Client: The site on this Brassicaceae Complex 1 LYR protein domain-containing protein is mostly helical, with aliphatic side chains and tyrosines lying among charged residues. How can an antibody Fv cover the greasy parts while satisfying the polar ones?

The target: MVSKSQVLSLCRSLLRTGRQYNDYNIRSYVKRRTLDGFRMNKSLTDPSKVNEAYAEGKAQLEVAERVLKVYLAYPPKTKNIMELKLQ

The starting Fv: VH: EVQLVESGGGLVQPGGSLRLSCAASGFTIRRYAMHWVRQAPGKGLEWVAYINTFYGETYYADSVKGRFTISADTSKNTAYLQMNSLRAEDTAVYYCARGLTGSFFPFLGIGYWGQGTLVTVSS VL: DIQMTQSPSSLSASVGDRVTITCRASQSINIFLAWYQQKPGKAPKLLIYSIPLLQSGVPSRFSGSRSGTDFTLTISSLQPEDFATYYCQQSMIGSPYTFGQGTKVEIK

Computed backbone of the complex, before any changes:
């Protein structure tokens, strides 16, 4: 069963991921969306729906972390993608 | 399984109105961005509208602003496109679509698509 | 609005060929570019998001890259099922989403 502690940990991880973007508009939007998603999950009471929402949130965190790694590897200059392909 | 089923397409006169529906299953539409994308016969894809139902945020392509309204009823898990003042140029297959991920990460592509509903605007 | 310009509009290729499609953005879209495949009579299918990331179930012969505002979809060894039309699409926050005009990949 998904605990409140697990939900809070997920929320913190999403917020941490969003804070790593340089662009203020992206950071602000991701922060707002994460907090709203937490509020939506907070109101769920059916254990089955809570488990489903948590699983969806974990999947979204995985995607967000993968996208952040790409973001950090692809600076505005052209160098990073070519270096990654040579490995 | 994520499914999107469009309905409400048909033949309509110029200046007329039509409402498209998109019944969603396998996910809750309040947690995802919903899109309408159209494709005129023999032409490319044109993004039409976007809604984030949690915030009520909407965006429209310039070609439809003031004429089309995207909306949703989260209790029915259904998105809508109200199309007014229709023109011949609006003739297209209209796809309902869902963002790849939820509202937490808005900068990704469109992950899931319906099969489309045809709208024909002809006198 | 951010304009997405694809090239070429069409190309002919044989099974086994390496195929490259380019999409240019009129301004910076960071990494927020996606590629779609569409077969006649079917809805589009997402192939790639955020430049190089493959959607689940997409074969590894598809790859994406960026140089500045130029984005490239590459099919390393074209297969019979890859004959389709390909679209790029930008998804920058605060802008309407826009698609490129499409590139039709035809059998030679």
């Amino acid at each position: 069963m998904v605990s409140k502690s697990q939900v809070l940990s997920l929320c913190r991880s999403l917020l941490r991921t969003g804070r790593q973007y340089n662009d203020y508009n992206i950071r602000s939007y991701v922060k707002r969306r994460t907090l709203d998603g937490f509020r939506m999950n907070k109101s769920l009471t059916d254990p089955s729906k809570v488990n489903e929402a948590y699983a969806e949130g974990k999947a979204q965190l995985e995607v967000a972390e993968r996208v952040l790694k790409v973001y950090l590897a692809y600076p505005p200059k052209t160098k990073n993608i070519m270096e990654l392909k040579l490995q | 399984e994520v499914q999107l089923v469009e309905s409400g397409g048909g033949l309509v006169q110029p200046g007329g109105s039509l409402r498209l529906s998109c019944a969603a299953s396998g996910f809750t539409i309040r947690r995802y961005a919903m899109h309408w994308v159209r494709q005129a016969p023999g032409k490319g894809l044109e993004w039409v509208a976007y809604i984030n139902t949690f915030y009520g945020e909407t965006y429209y392509a310039d070609s439809v602003k003031g004429r089309f309204t995207i909306s949703a009823d989260t209790s029915k898990n259904t998105a809508y496109l109200q199309m007014n003042s229709l023109r011949a140029e609006d003739t297209a297959v209209y796809y309902c679509a869902r963002g790849l991920t939820g509202s937490f990460f808005p900068f990704l592509g469109i992950g899931y698509w319906g099969q489309g509903t045809l709208v024909t605007v002809s006198s | 609005d951010i304009q997405m310009t694809q090239s070429p509009s069409s190309l002919s290729a044989s099974v086994g060929d390496r195929v490259t499609i380019t999409c240019r953005a009129s301004q910076s879209i960071n990494i927020f570019l996606a590629w779609y495949q569409q077969k006649p009579g079917k809805a589009p299918k997402l192939l790639i998001y955020s430049i190089p990331l493959l959607q689940s179930g997409v074969p590894s012969r598809f790859s994406g890259s960026r140089s500045g505002t130029d984005f490239t979809l590459t099919i390393s060894s074209l297969q019979p099922e890859d004959f389709a039309t390909y679209y790029c699409q930008q998804s920058m926050i605060g802008s309407p989403y826009t698609f490129g005009q499409g590139t039709k990949v035809e059998i030679k």

Consultant: Initially, heavy F104 and F105 in CDR-H3 meet the target's nonpolar side chains, heavy R31 and E57 form salt bridges, and the light chain covers target V70, Y71 and Y74. Numbering is sequential along each chain. The structures are predictions, and every change in binding comes from a model's assessment of them, with nothing measured.

Client: What does light L53→I do in CDR-L2?

Consultant: It ranks about level, so the baseline stays. Either isomer rests against target R66 and V70, suggesting some tolerance in aliphatic shape.

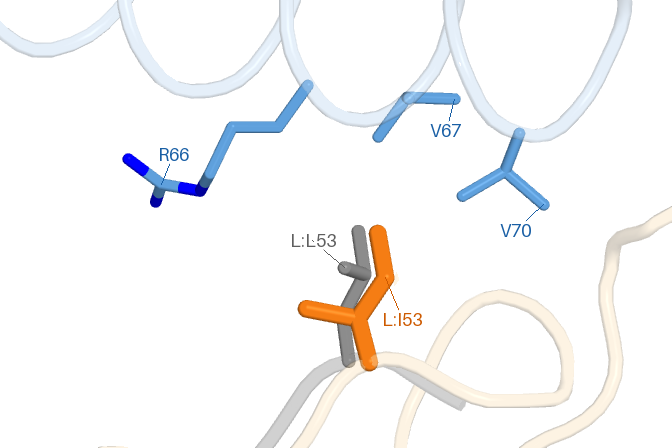
Light L53→I beside target R66, V67 and V70, with the old side chain gray, the new orange and the target blue. Each close-up shows one of several predicted models, with close polar atoms joined by dashes; the text counts only contacts that most of the models share.

Client: And heavy F54→L/T101→G with light I93→F?

Consultant: Predicted binding is essentially unchanged, and the baseline stands. Heavy L54 still meets target M40 and light F93 still meets target Y29, while heavy G101 gives up target V63.

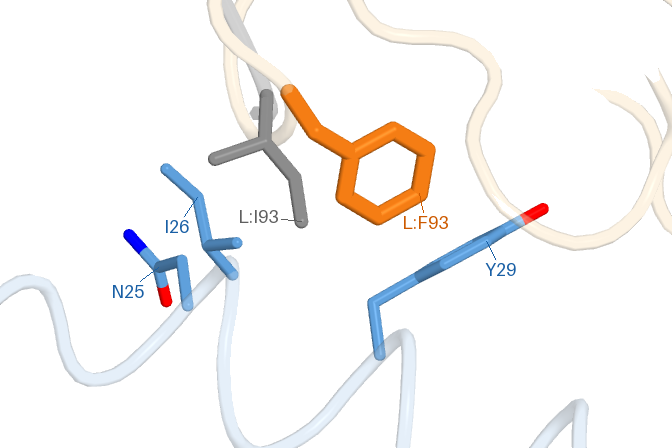
Light I93→F near target N25, I26 and Y29.

Client: What about heavy S103→D/F105→I with light I31→W?

Consultant: It is roughly a tie by the score, so nothing carries forward. The pose shifts: heavy D103 pairs with target R33 as heavy E57 lets go, heavy I105 trades target V30 and V67 for A64, and light W31 reaches target Y74 and P76. Gains and losses may cancel.

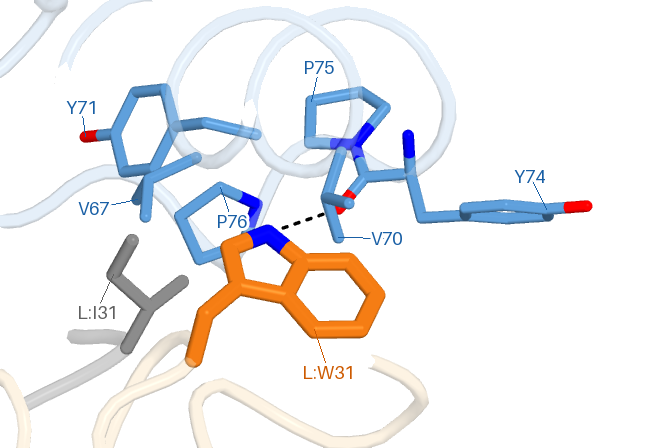
Light I31→W with target V67, V70, Y71, Y74, P75 and P76.

Client: How does heavy P106→T fare?

Consultant: It comes out ahead in the prediction and becomes the baseline. Proline simply leaned on target Y29, whereas threonine hydrogen-bonds to it, including through the backbone. Heavy F104 also gains a backbone bond to target R33. Removing the proline ring frees an amide NH and may let CDR-H3 settle differently.

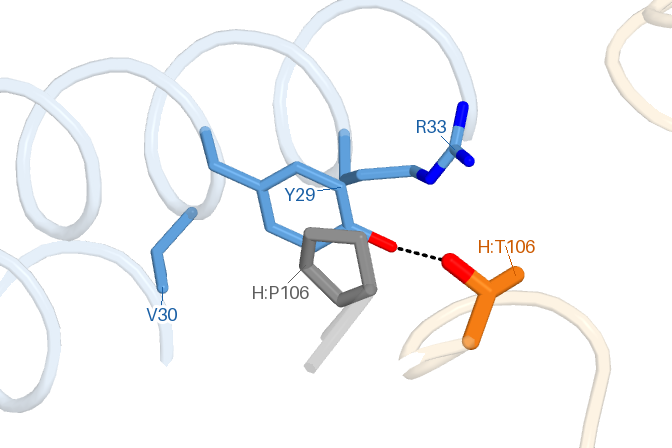
Heavy P106→T beside target Y29, V30 and R33.

Client: Suppose the trial is heavy N52→G/Y55→F/T101→D/F104→E?

Consultant: It ranks far lower and is discarded. The model cannot place this Fv reliably, so the new contacts are unknown. Heavy F104 lay against target L14, V30 and T34, where a carboxylate would probably be costly, but any of the replacements could contribute.

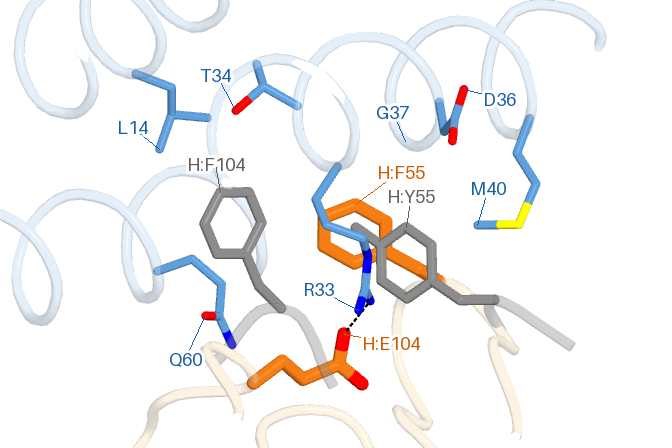
Heavy F104→E/Y55→F with target L14, R33, T34, D36, G37, M40 and Q60.

Client: What happens with heavy S103→K/F105→W/T106→A?

Consultant: The modelled interaction gets stronger, and all three enter the baseline. Serine only grazed the target, while lysine forms a salt bridge with its E56. Tryptophan keeps target V63 and A64 and spreads onto Y29, V30 and V67, a nonpolar patch suited to a broad ring. Alanine loses threonine's bonds to target Y29, while heavy Y50 gains one to target R33. The credit cannot be divided.

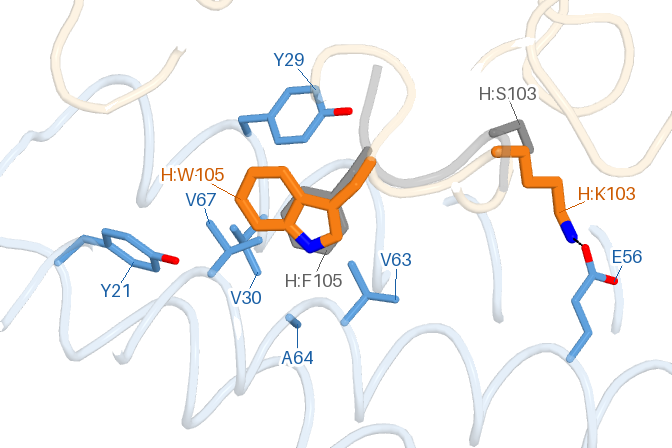
Heavy F105→W/S103→K with target Y21, Y29, V30, E56, V63, A64 and V67.

Client: And heavy F107→H?

Consultant: The ranking hardly moves, and phenylalanine stays. The smaller, more polar ring lies against target Y29 too.

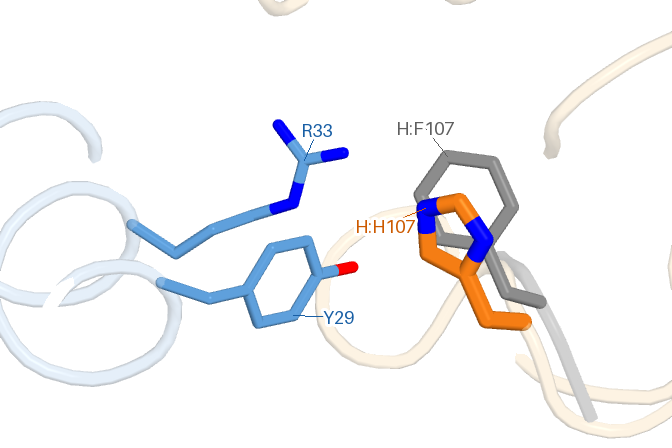
Heavy F107→H near target Y29 and R33.

Client: What of heavy Y55→W/F104→D with light P52→L?

Consultant: That is inferior by the score and is dropped. Heavy D104 abandons the pocket around target L14, plausibly because it is short and charged. Heavy W55 adds target G37 but loses the hydrogen bond to the target's R33 backbone. Light L52 keeps proline's partners.

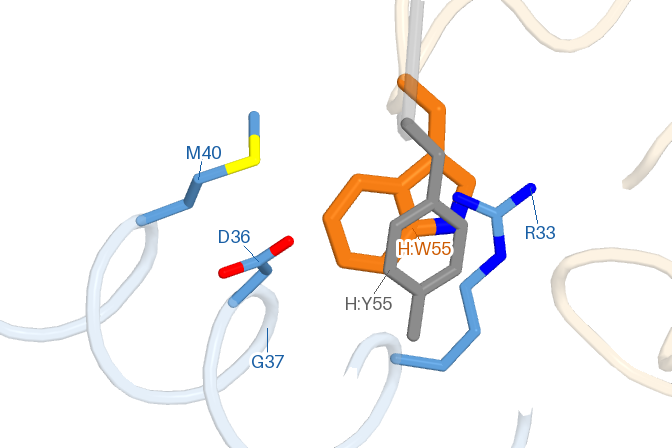
Heavy Y55→W with target R33, D36, G37 and M40.

Client: How about heavy Y55→F/G102→S with light S50→F?

Consultant: Predicted binding is much weaker, so the baseline holds. Heavy S102 gains a hydrogen bond to target Q60, and light F50 reaches target V67. However, heavy F55 lacks the hydroxyl for the target's R33 backbone, heavy Y50 loses R33 as well, and heavy F104 leaves target L14. The added bulk may displace existing contacts.

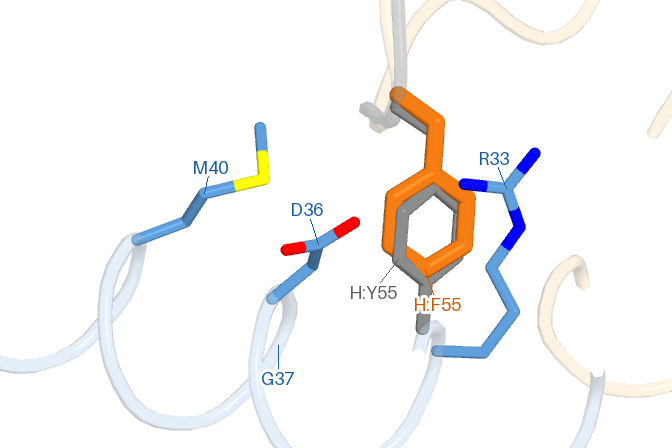
Heavy Y55→F with target R33, D36, G37 and M40.

Client: Consider heavy Y50→D/Y55→M/T101→K with light I31→M.

Consultant: It falls far behind in the prediction and is set aside, with no dependable binding geometry. Both tyrosines that bonded to target R33 are gone, and lysine replaces a residue that touched the nonpolar target V63. These are possible causes only.

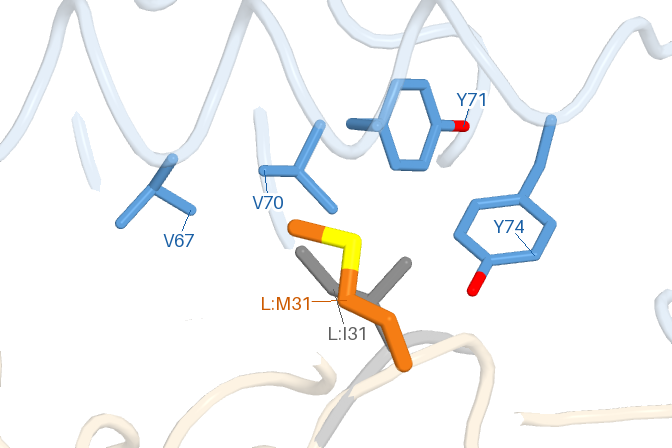
Light I31→M with target V67, V70, Y71 and Y74.

Client: What does heavy F107→M give?

Consultant: A similar rank, and the same baseline. Methionine also touches target Y29, so an aromatic ring seems optional here.

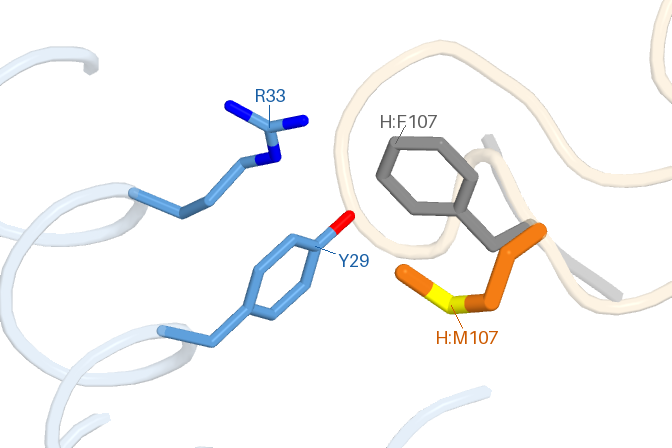
Heavy F107→M near target Y29 and R33.

Client: And heavy G99→A/L100→N/F107→H with light M92→D?

Consultant: This set is superior by the score and becomes the baseline. Heavy H107 keeps target Y29, but was neutral alone, and the other positions make no lasting target contact before or after. Heavy W105 gains target I26 while some contacts elsewhere disappear. Loop shape may matter, but the contacts leave the gain unexplained.

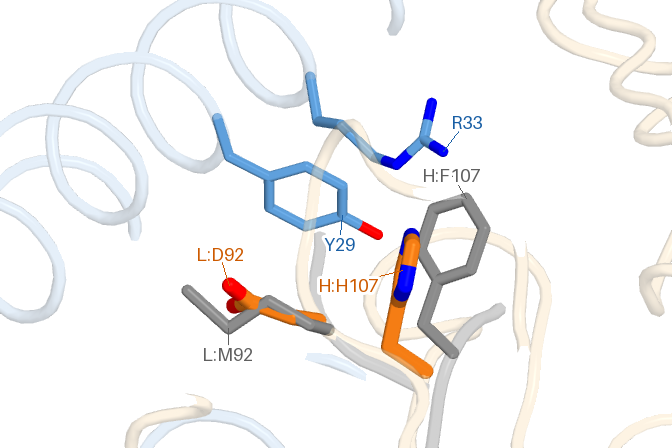
Heavy F107→H and light M92→D, shown with target Y29 and R33.

Client: What about heavy W105→K?

Consultant: The modelled interaction gets far weaker, and tryptophan stays. No trustworthy pose emerges. The ring covered target I26, Y29, V30, A64 and V67, and this lone replacement suggests that a flexible, charged chain is a poor substitute on that patch.

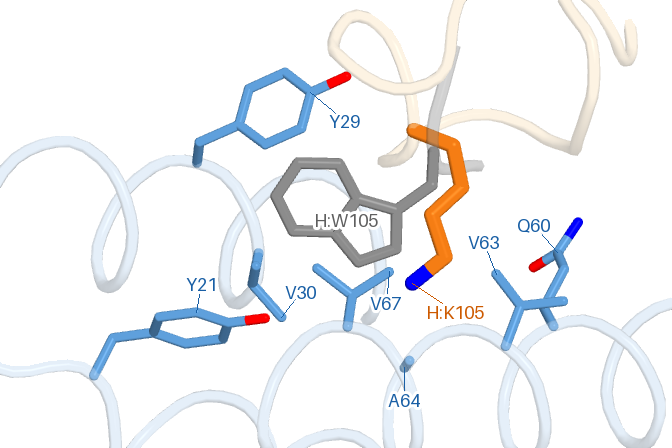
Heavy W105→K with target Y21, Y29, V30, Q60, V63, A64 and V67.

Client: How does heavy Y50→F with light S50→A/I93→V compare?

Consultant: It ranks lower and is not kept. Without its hydroxyl, heavy F50 loses target R33, and the shorter light V93 holds target Y29 but misses I26. Either loss could matter. Light A50, like serine, only brushes target V70.

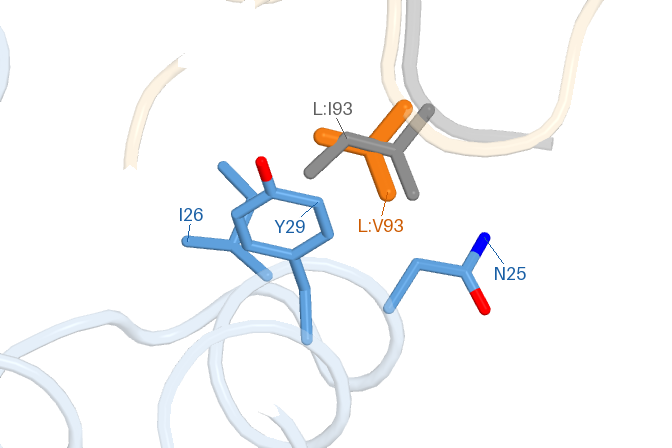
Light I93→V near target N25, I26 and Y29.

Client: And heavy Y55→I/F104→L with light I31→F/I93→V?

Consultant: It is far inferior by the score, leaving the baseline in place. The pose is too uncertain to read. Losing the heavy aromatics that flanked target R33 may hurt, though the light replacements cannot be excluded.

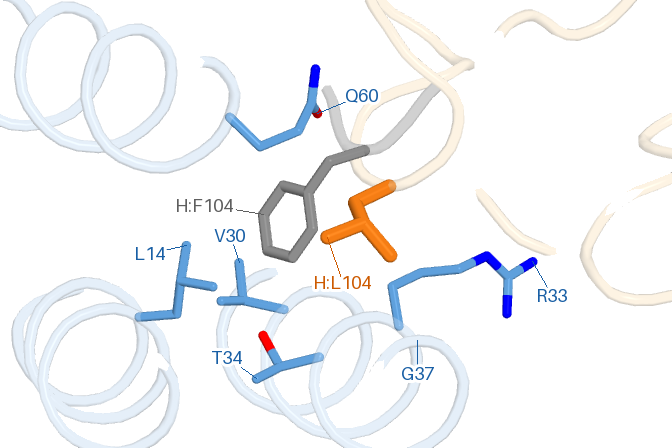
Heavy F104→L with target L14, V30, R33, T34, G37 and Q60.

Client: What follows from heavy R31→K/K103→G/F104→L/W105→F?

Consultant: Predicted binding is weaker, so none is adopted. Heavy K31 pairs with target E52 as well as E56, but heavy G103 swaps its E56 salt bridge for a backbone bond to target R33. Heavy L104 no longer reaches target L14 or T34, and heavy F105 misses target I26. The new polar contacts apparently do not repay the losses.

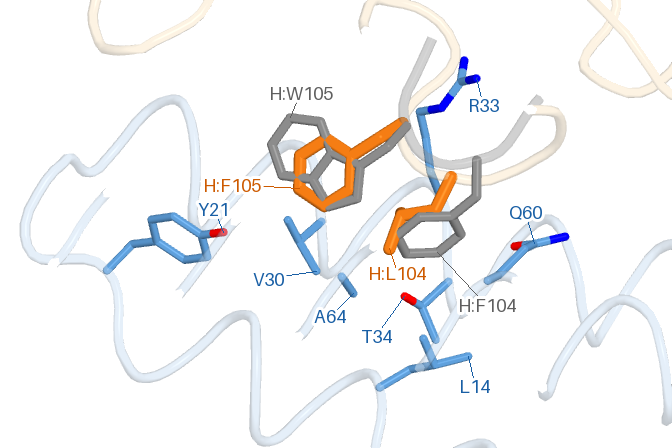
Heavy F104→L/W105→F with target L14, Y21, V30, R33, T34, Q60 and A64.

Client: What about heavy E57→D in CDR-H2?

Consultant: The two are about even in the prediction, and glutamate stays. The shorter acid keeps the salt bridge with target R33, so either length seems to serve.

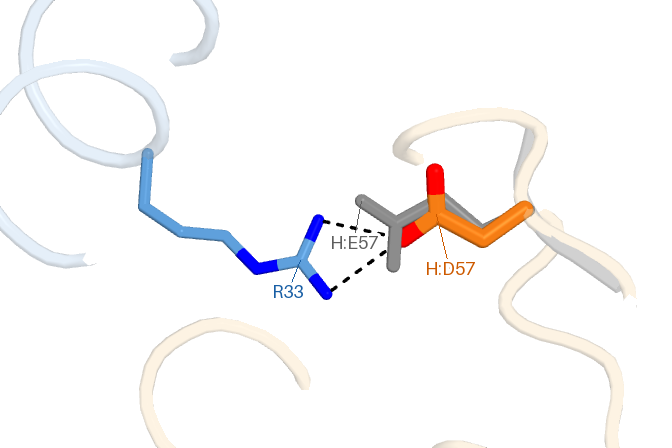
Heavy E57→D beside target R33.

Client: And light L53→Y?

Consultant: It comes out behind in the prediction, so leucine stays. Tyrosine keeps target R66 and V70 and adds a hydrogen bond to the R66 backbone, but heavy Y50 loses target R33. Since isoleucine was tolerated, the larger ring may be nudging the Fv out of position.

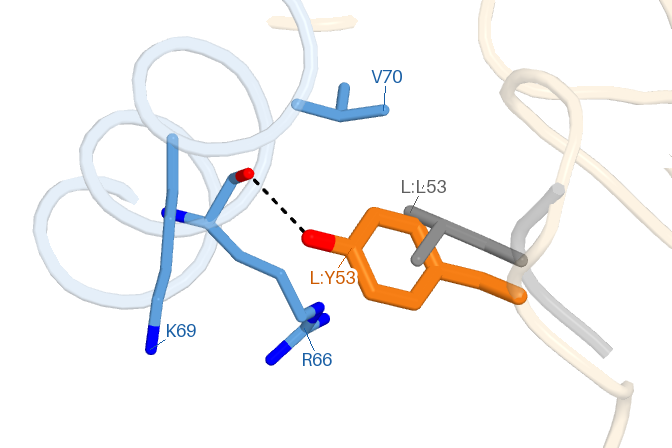
Light L53→Y with target R66, K69 and V70.

Client: Which design is best overall?

Consultant: The baseline carrying heavy G99→A/L100→N/S103→K/F105→W/P106→A/F107→H and light M92→D. It ranks far higher than the start, with moderate confidence in its predicted interface.

Its sequence: VH: EVQLVESGGGLVQPGGSLRLSCAASGFTIRRYAMHWVRQAPGKGLEWVAYINTFYGETYYADSVKGRFTISADTSKNTAYLQMNSLRAEDTAVYYCARANTGKFWAHLGIGYWGQGTLVTVSS VL: DIQMTQSPSSLSASVGDRVTITCRASQSINIFLAWYQQKPGKAPKLLIYSIPLLQSGVPSRFSGSRSGTDFTLTISSLQPEDFATYYCQQSDIGSPYTFGQGTKVEIK

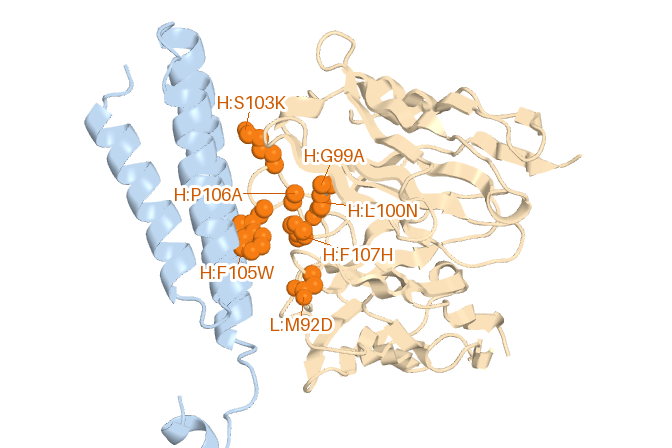
The whole final complex, with the target pale blue, the binder pale orange and side chains that differ from the start as orange spheres.

Client: So what does this target want from a binder?

Consultant: The predictions favor large aromatics at the center: heavy F104 against target L14, V30 and T34, and heavy W105 across target I26, Y29, V30, A64 and V67. Next to them, they favor a non-proline residue at heavy 106, whose backbone can bond to target Y29.

Around that core, they favor tyrosines at heavy 50 and 55 and an acid at heavy 57 for target R33, with basic residues at heavy 31 and 103 for target E56. Support for the tyrosines, those bases and F104 comes from combined replacements, so it is less direct. Heavy 107 accepts phenylalanine, histidine or methionine, and light 53 suits leucine or isoleucine.

They disfavor charge at heavy 104 or 105, tyrosine at light 53, and new contacts bought at the expense of the nonpolar core or the hydrogen bonds to target R33.